Biochemist: The target is a PqqD family protein from an Elusimicrobiota bacterium.

Target sequence: MIYNQGMGYKPKKGLAHREIDGSVYIVDAAGSRLHRLNGTGSFIWKNLASGKTPGSIAAALRKEFEVSGEEASADTEDFIRELEKAGLVEEK

Starting nanobody, numbered sequentially along the chain: EVQLVESGGGLVQAGGSLRLFCAASGFLFGLYSMAWLRQAPGKRREWVALIDIFGNTEYADSVKDRFTISRDNAKNTVSLQMNSLKPEDTAIYFCARPSASGRFLWGQGTQVTVSS

Predicted structure:
């Protein structure tokens, strides 16, 4: 299975999110839920919110967290899928 | 080099407690939900507990209120605290990383035996 790493994702419209002490918090209005992302997840979220592609995010993760390029890409794709399942991001 | 390694299993009397540990390496641990599964002799592998990327937890009905899953993202570990153990909890316990691609990663497992 080959994923298109050039596809864009962005925070879903209508979510409130902010960084507090290095962690991103997301208020999901539809579910009346508060989500807290850990440091690595917060890094990805901030890059998605600034318009970065999954491919460029994976490249940045290689520098930041000392992981292989292949694993960084797979981990990034898996995480974005989890955010999508949670209703926090959407394709664009 | 992607691995999950379970530890902490053993023999314990009914009513006792045991804590299992799982060490993860080779992937960005903090980006994944993590789970414990178990397989009793002659039975299918069954879900026990899950902790998601936000820290929310879910439990199988059979272990709810007795087992607690937790994670330490700084140490790349997930734990399962098992209290009030029963003979029916006897099983091999597996740490698992669910995958968005549909493939589980799991370790070799650790044996838990609860005697009457």
């Amino acid at each position: 299975m080959i994923y298109n790493q050039g596809m864009g994702y962005k925070p879903k419209k209508g979510l409130a999110h902010r960084e507090i002490d290095g962690s991103v918090y997301i208020v999901d209005a539809a579910g009346s839920r508060l989500h807290r992302l850990n440091g690595t997840g917060s890094f990805i979220w901030k890059n998605l919110a600034s318009g970065k592609t999954p491919g460029s995010i994976a490249a940045a993760l290689r520098k930041e967290f000392e992981v292989s390029g292949e694993e960084a890409s797979a981990d990034t794709e898996d995480f974005i899928r989890e955010l999508e399942k949670a209703g926090l991001v959407e394709e664009k | 080099e992607v691995q999950l390694v379970e530890s902490g299993g053993g023999l314990v009397q009914a009513g006792g407690s045991l804590r299992l540990f799982c060490a993860a390496s080779g992937f960005l641990f903090g980006l994944y939900s993590m789970a414990w599964l178990r397989q009793a002799p002659g039975k299918r592998r069954e879900w026990v507990a899950l902790i998601d990327i936000f820290g929310n937890t879910e439990y199988a009905d059979s272990v709810k209120d007795r087992f607690t899953i937790s994670r330490d993202n700084a140490k790349n570990t997930v734990s399962l605290q098992m209290n009030s153990l029963k003979p029916e909890d006897t099983a091999i316990y597996f740490c698992a990383r669910p995958s968005a691609s549909g493939r589980f990663l799991w370790g070799q497992g650790t044996q838990v035996t609860v005697s009457s």

The structures and binding effects discussed here all come from computer prediction, not from laboratory measurement.

What happens when the nanobody's asparagine 56 goes to histidine and serine 99 to glutamate?

Structural biologist: Predicted binding is much weaker, so we keep the starting design. Asn56 in CDR2 only grazes the target's Arg33, and Ser99 in CDR3 its Asp78. The variant has no reliable placement; repulsion between the new glutamate and Asp78 may contribute.

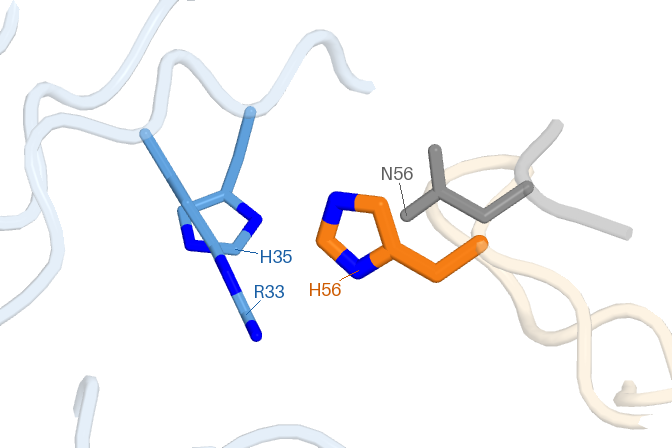
Asparagine 56 to histidine near target Arg33 and His35, with the old side chain gray, the new one orange and target residues blue. Dashes in these pictures mark polar contacts in a single prediction; only those that persist from model to model count as bonds in the text.

Biochemist: And glycine 26 to lysine with serine 101 to tyrosine?

Structural biologist: Again, predicted binding is far weaker. Gly26 in CDR1 brushes target Glu71, and Ser101 in CDR3 brushes Asp78. The larger replacements may not fit, but the complex is too uncertain to tell.

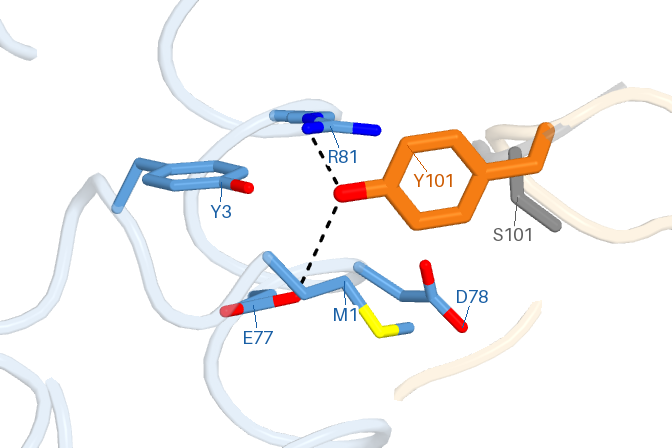
Serine 101 to tyrosine near target Glu77, Asp78 and Arg81.

Biochemist: What about leucine 31 to isoleucine and isoleucine 53 to valine?

Structural biologist: Predicted binding is stronger, making this the running best. Ile31 in CDR1 keeps leucine's contacts with target Thr40, Ile44, Asp75 and Phe79, while the shorter Val53 in CDR2 trades Phe79 for Glu82. The nanobody's Ser33, Asn56 and Ala100 gain hydrogen bonds to Glu82, Arg33 and Asp78 respectively, though its Phe27 loses Glu71 and its Leu28 loses Asp75. The pair may let the loops settle differently.

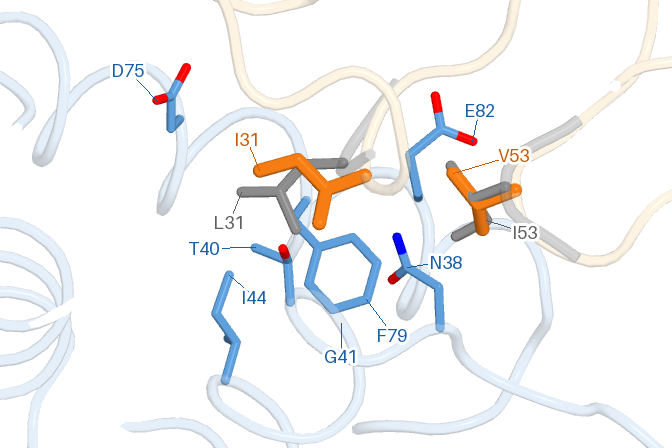
Leucine 31 to isoleucine and isoleucine 53 to valine, with target Thr40, Ile44, Phe79 and Glu82.

Biochemist: From there, tyrosine 32 to tryptophan and valine 53 to aspartate?

Structural biologist: They give much weaker predicted binding, and no convincing complex. Tyr32 in CDR1 lies against target Asp75 and Asp78, hydrogen bonding to both. Tryptophan may be too bulky there, and aspartate at 53 would put a negative charge beside target Glu82.

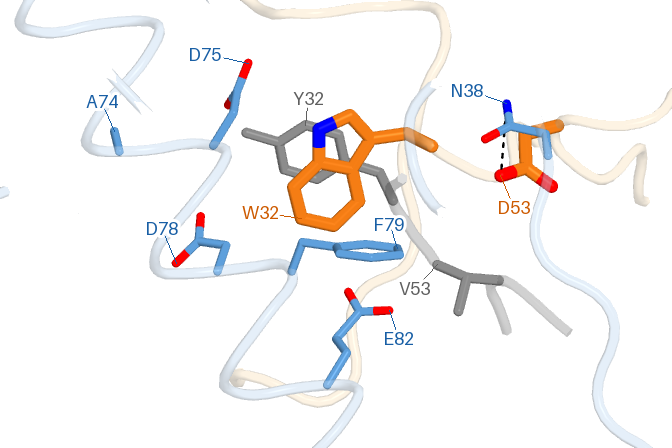
Tyrosine 32 to tryptophan and valine 53 to aspartate, with target Asp75, Asp78 and Glu82.

Biochemist: How about tyrosine 32 to leucine with serine 99 to threonine?

Structural biologist: Predicted binding is far weaker. Leucine cannot make tyrosine's hydrogen bonds, and threonine's extra methyl might disturb the one Ser99 now makes to target Asp78. With no dependable placement, I can't separate the two.

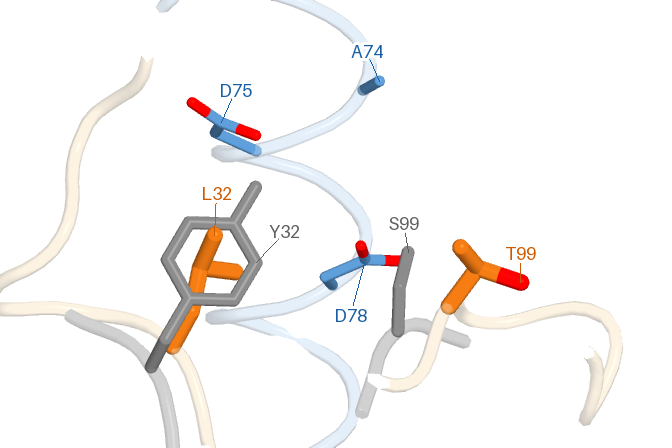
Tyrosine 32 to leucine and serine 99 to threonine, with target Ala74, Asp75 and Asp78.

Biochemist: Suppose tyrosine 32 to leucine comes with glycine 30 to serine and alanine 100 to leucine.

Structural biologist: Predicted binding is stronger, and all three enter the running best. In CDR1, Ser30 makes a backbone hydrogen bond to target Asn38, which glycine only skimmed, while Leu32 just rests against Asp75. In CDR3, Leu100 gives up alanine's backbone bond to Asp78 but lies along Glu82 as well as Arg81.

The nanobody's Val2 and Phe27 pick up target Glu71, and its Leu28 swaps Thr40 for Ala72, while its Ser33 and Asn56 lose their hydrogen bonds. So tyrosine's bonds are dispensable here, which casts suspicion on the threonine in the previous step.

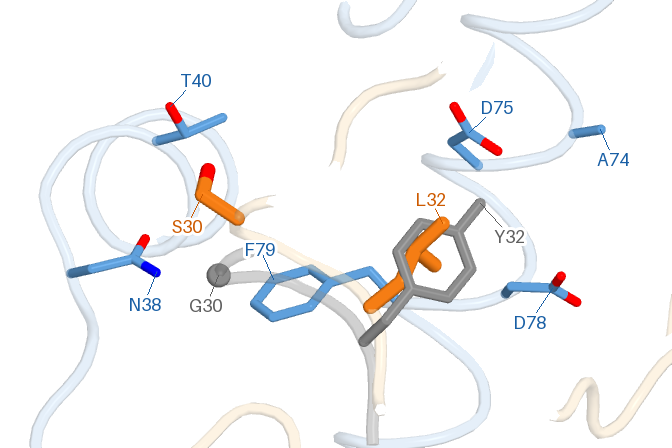
Tyrosine 32 to leucine and glycine 30 to serine, with target Asn38, Asp75 and Asp78.

Biochemist: What do leucine 28 to isoleucine and phenylalanine 104 to aspartate do?

Structural biologist: They make predicted binding stronger, and both are carried forward. Either side chain at 28, in CDR1, nestles against target Leu61, Phe65, Val67, Ala72 and Asp75, with the backbone hydrogen bonded to Asp75. Position 104 in CDR3 has no consistent target contact before or after. The contacts don't explain the gain.

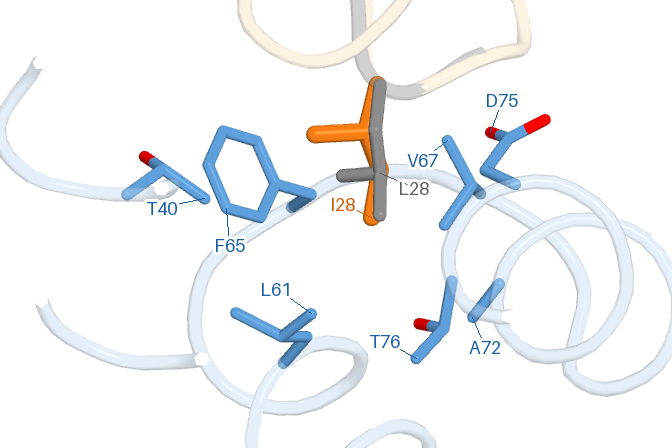
Leucine 28 to isoleucine among target Leu61, Phe65, Val67, Ala72 and Asp75.

Biochemist: And arginine 97 to asparagine with serine 101 to tyrosine?

Structural biologist: Predicted binding is much weaker, with no trustworthy arrangement of the chains. In CDR3, Arg97 forms a salt bridge with target Glu71, and Ser101 now hydrogen bonds to Asp78 and Arg81. Asparagine lacks the charge and reach for the bridge, and tyrosine would carry its hydroxyl much farther out than serine.

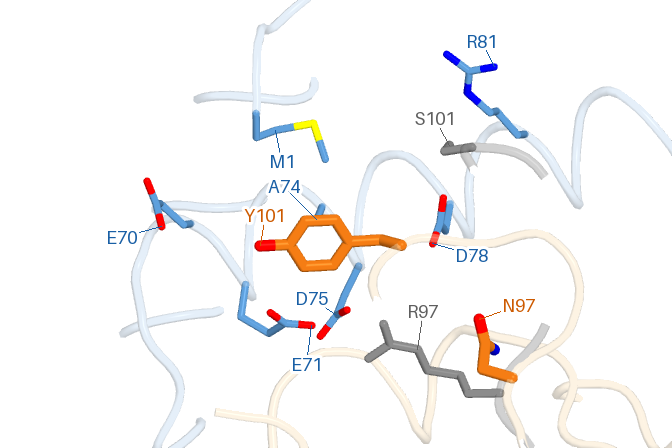
Serine 101 to tyrosine and arginine 97 to asparagine, overlaid on the earlier design's pose, with target Glu71, Asp78 and Arg81.

Biochemist: What of glycine 26 to tyrosine and isoleucine 28 to glutamate?

Structural biologist: Far weaker predicted binding, and the placement becomes uncertain. Gly26 lightly touches target Glu66, Val67 and Glu71. The likelier problem is glutamate at 28, which would bury a charge among the target's Leu61, Phe65 and Val67, close to Asp75.

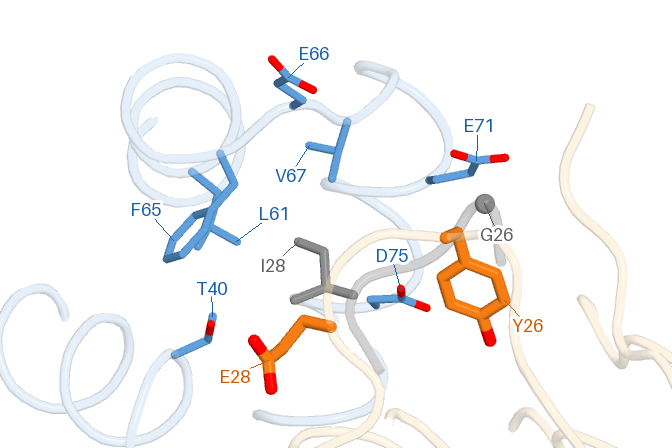
Isoleucine 28 to glutamate and glycine 26 to tyrosine, with target Leu61, Phe65, Glu66 and Val67.

Biochemist: What about isoleucine 28 to leucine together with isoleucine 31 to leucine?

Structural biologist: Predicted binding is much weaker. Both leucines keep the isoleucines' target partners, and the only loss is between the nanobody's Leu100 and target Lys85. That hardly explains so large a drop. Isoleucine's branching near the backbone may suit this loop better at one or both positions.

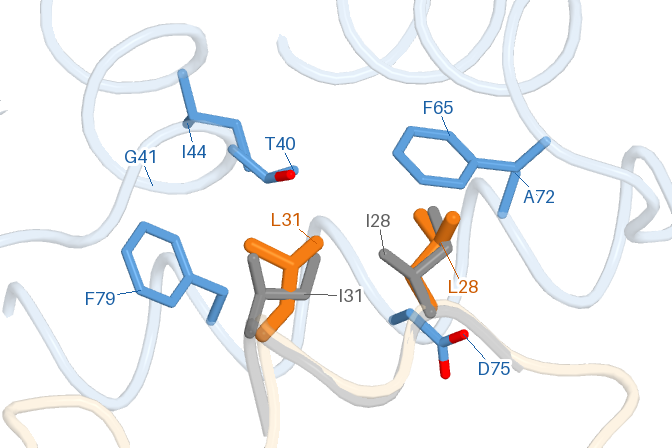
Isoleucine 28 to leucine and isoleucine 31 to leucine, with target Ile44, Phe65, Asp75 and Phe79.

Biochemist: Then glycine 26 to asparagine and isoleucine 31 to glutamine?

Structural biologist: Predicted binding turns out far weaker, without a well-defined complex. Glutamine would bring a polar amide to Ile31's largely nonpolar site by target Ile44 and Phe79. Losing glycine's flexibility at 26 could also matter.

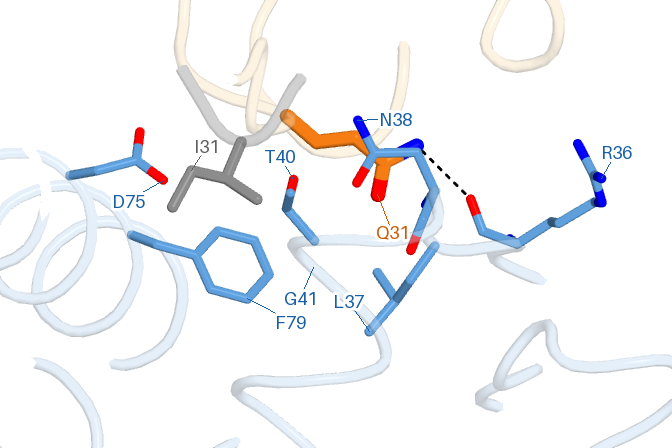
Isoleucine 31 to glutamine near target Asn38, Thr40, Asp75 and Phe79.

Biochemist: How do phenylalanine 54 to tyrosine and arginine 97 to aspartate fare?

Structural biologist: Their predicted binding is much weaker, and no clear docking emerges. Phe54 in CDR2 sits against target His35, Leu37, Leu83, Ala86 and Leu88, a greasy patch where a hydroxyl might find no partner. Aspartate at 97 would replace attraction to Glu71 with repulsion.

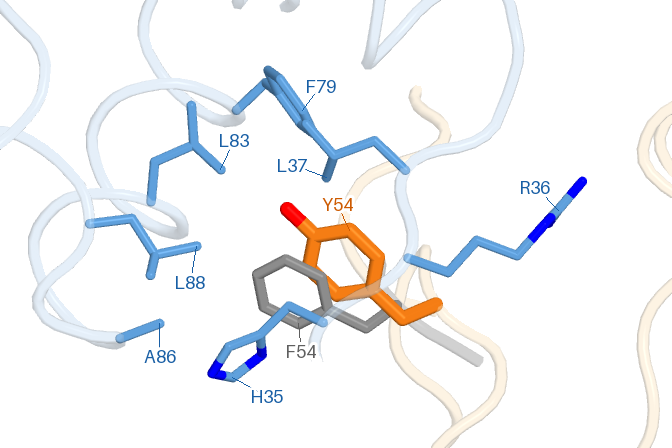
Phenylalanine 54 to tyrosine, overlaid on the earlier design's pose, with target His35, Leu37, Leu83 and Leu88.

Biochemist: And isoleucine 31 to methionine with serine 99 to aspartate?

Structural biologist: The prediction is for far weaker binding, with the nanobody's position unresolved. Methionine is hydrophobic but longer and more flexible than isoleucine. Aspartate at 99 would face the like charge of target Asp78, serine's hydrogen bond partner.

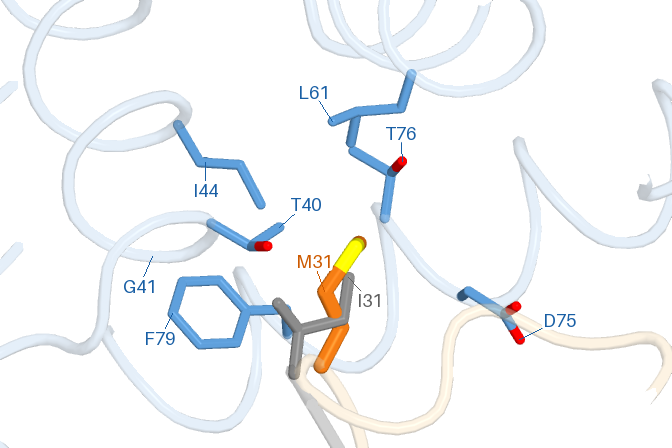
Isoleucine 31 to methionine near target Thr40, Ile44, Leu61 and Phe79.

Biochemist: What follows from phenylalanine 27 to tyrosine and isoleucine 31 to valine?

Structural biologist: Much weaker predicted binding, and no credible complex. Phe27 in CDR1 leans on target Glu71, and tyrosine only adds a hydroxyl. Valine keeps isoleucine's branching but, a carbon shorter, may underfill the site by target Ile44 and Phe79. Either could be responsible.

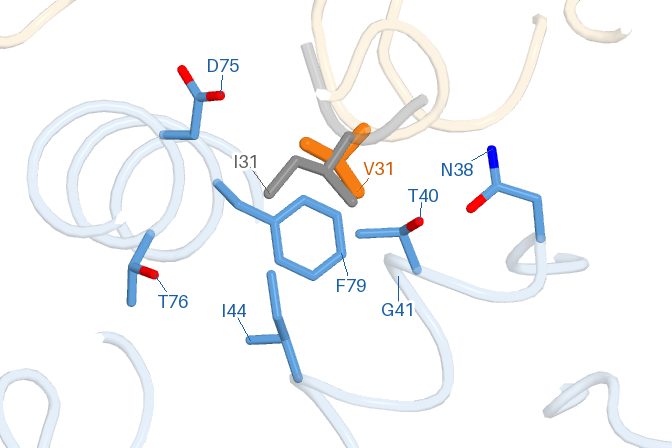
Isoleucine 31 to valine near target Thr40, Ile44, Asp75 and Phe79.

Biochemist: How about isoleucine 31 to arginine and leucine 100 to tryptophan?

Structural biologist: Here predicted binding is far weaker and the docking unreliable. Despite target Asp75 nearby, arginine is probably too long and polar for Ile31's site. Tryptophan may also fit poorly where Leu100 lies along the target's Arg81, Glu82 and Lys85.

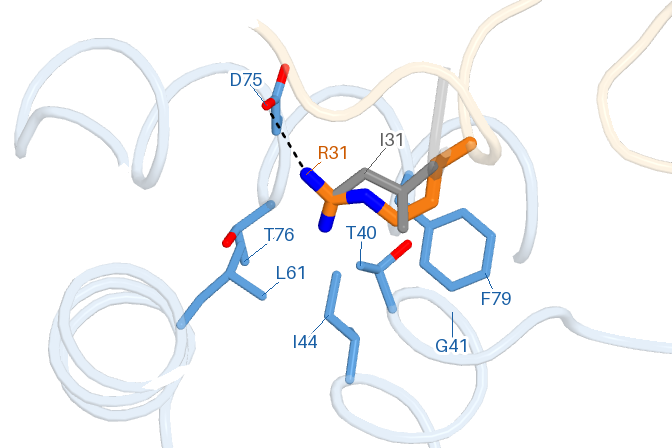
Isoleucine 31 to arginine near target Thr40, Ile44, Asp75 and Phe79.

Biochemist: Take phenylalanine 27 to isoleucine, leucine 100 to isoleucine and arginine 103 to asparagine.

Structural biologist: Predicted binding is weaker, so the running best stands. Ile27 still meets target Glu71, but Ile100 loses Lys85. Arg103 in CDR3 forms salt bridges with Glu71, Asp75 and Asp78, and both touches Ala74 and hydrogen bonds to its backbone; asparagine merely grazes Ala74. The nanobody's Arg97 picks up bridges to Asp75 and Asp78, and its Ser101 a backbone bond to Asp78, perhaps cushioning the loss.

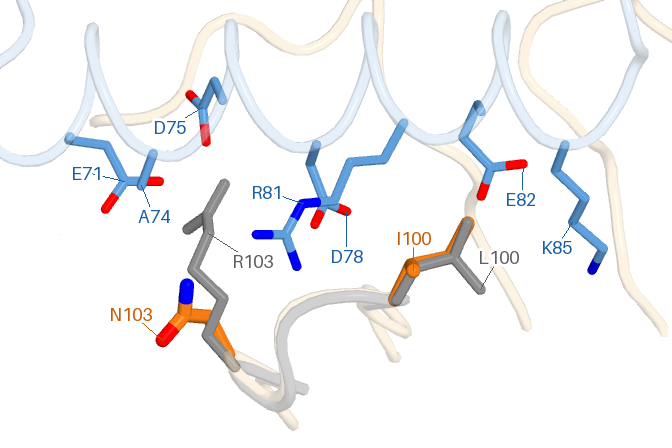
Leucine 100 to isoleucine and arginine 103 to asparagine, with target Glu71, Asp75, Asp78 and Lys85.

Biochemist: And serine 30 to glycine with phenylalanine 54 to isoleucine?

Structural biologist: Together they give much weaker predicted binding. Gly30 loses the backbone hydrogen bond to target Asn38. Ile54 keeps His35 and Leu88 but misses Leu37, Leu83 and Ala86, suggesting that this patch needs the ring's breadth. A new backbone bond from the nanobody's Ser101 to Asp78 doesn't compensate.

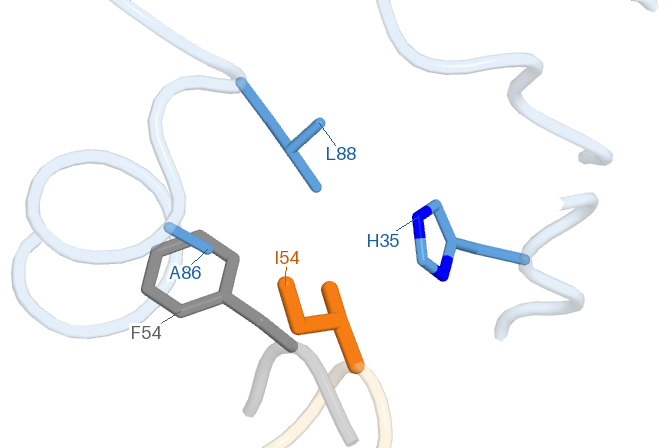
Phenylalanine 54 to isoleucine, with the old binder overlaid on the new pose, near target His35, Ala86 and Leu88.

Biochemist: What about glycine 26 to aspartate, isoleucine 31 to tryptophan and phenylalanine 54 to tyrosine?

Structural biologist: Predicted binding is far weaker, with no settled placement. Aspartate would sit near the target's acidic Glu66 and Glu71, tryptophan probably overfills Ile31's site, and tyrosine again brings a hydroxyl to Phe54's nonpolar patch.

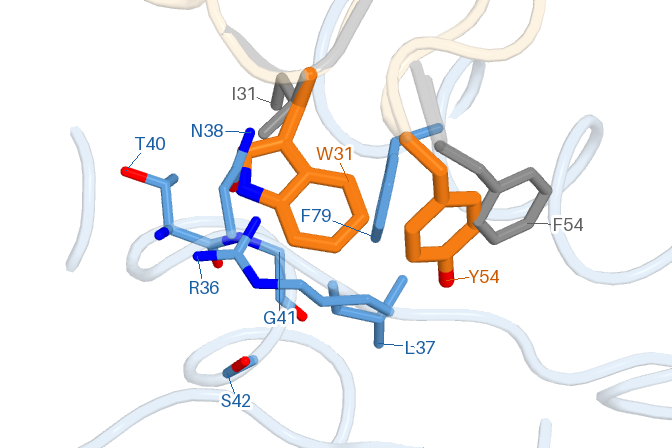
Isoleucine 31 to tryptophan and phenylalanine 54 to tyrosine, overlaid on the earlier design's pose, with target Leu37, Thr40 and Phe79.

Biochemist: And phenylalanine 27 to valine with phenylalanine 54 to tyrosine?

Structural biologist: Predicted binding is much weaker, and the complex is again ill defined. Valine may be too short to reach target Glu71. Every variant with Tyr54 fares this way, which points to its hydroxyl, although that mutation never appears alone.

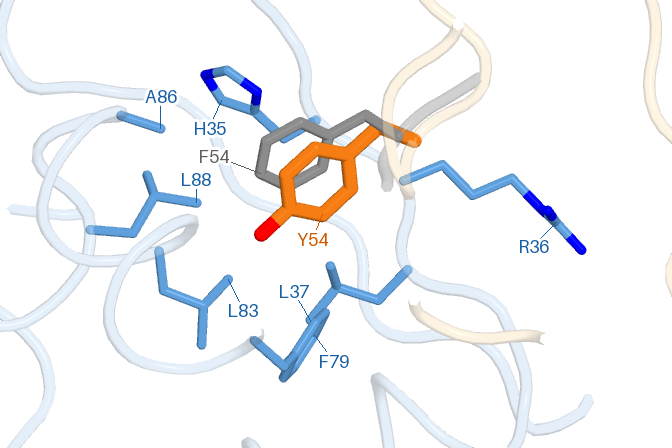
Phenylalanine 54 to tyrosine, overlaid on the earlier design's pose, with target Leu37, Leu83, Ala86 and Leu88.

Biochemist: Which design is best overall?

Structural biologist: The one combining leucine 28 to isoleucine, glycine 30 to serine, leucine 31 to isoleucine, tyrosine 32 to leucine, isoleucine 53 to valine, alanine 100 to leucine and phenylalanine 104 to aspartate. Its predicted binding is much stronger than the starting design's, and its interface is modelled with confidence.

Its sequence: EVQLVESGGGLVQAGGSLRLFCAASGFIFSILSMAWLRQAPGKRREWVALIDVFGNTEYADSVKDRFTISRDNAKNTVSLQMNSLKPEDTAIYFCARPSLSGRDLWGQGTQVTVSS

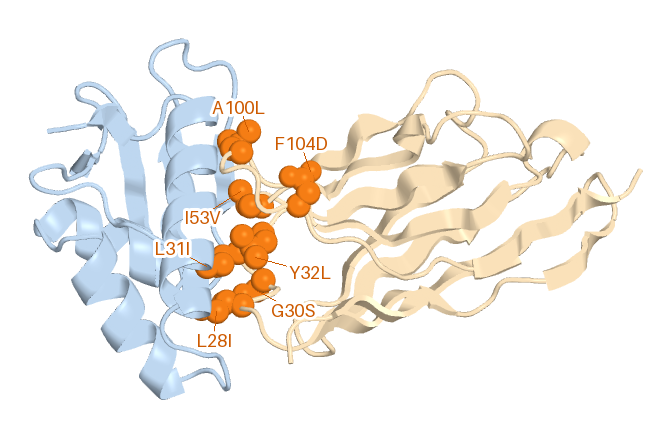
The whole final complex, with the target pale blue, the nanobody pale orange and side chains that differ from the start as orange spheres.

Biochemist: So what does this target want from a binder?

Structural biologist: The predictions favor closely fitted hydrophobic side chains at three nanobody positions: Ile28 against target Leu61, Phe65 and Val67; Ile31 against Ile44 and Phe79; and Phe54 against Leu37, Leu83 and Leu88. Around them, they favor Ser30 bonding through its backbone to target Asn38, and aliphatic Leu32, Val53 and Leu100 lying along the helix from Asp75 to Lys85.

That helix's acidic side appears to want positive charges and small hydrogen bond donors: the nanobody's Arg97 and Arg103 for target Glu71, Asp75 and Asp78, and its Ser99 and Ser101 for Asp78.

The predictions disfavor acidic residues facing those carboxylates, polar groups at the three hydrophobic positions, a change of size at 31, and larger replacements for the nanobody's Gly26, Ser99 or Ser101. Since every step combines mutations, each single-position preference remains an inference.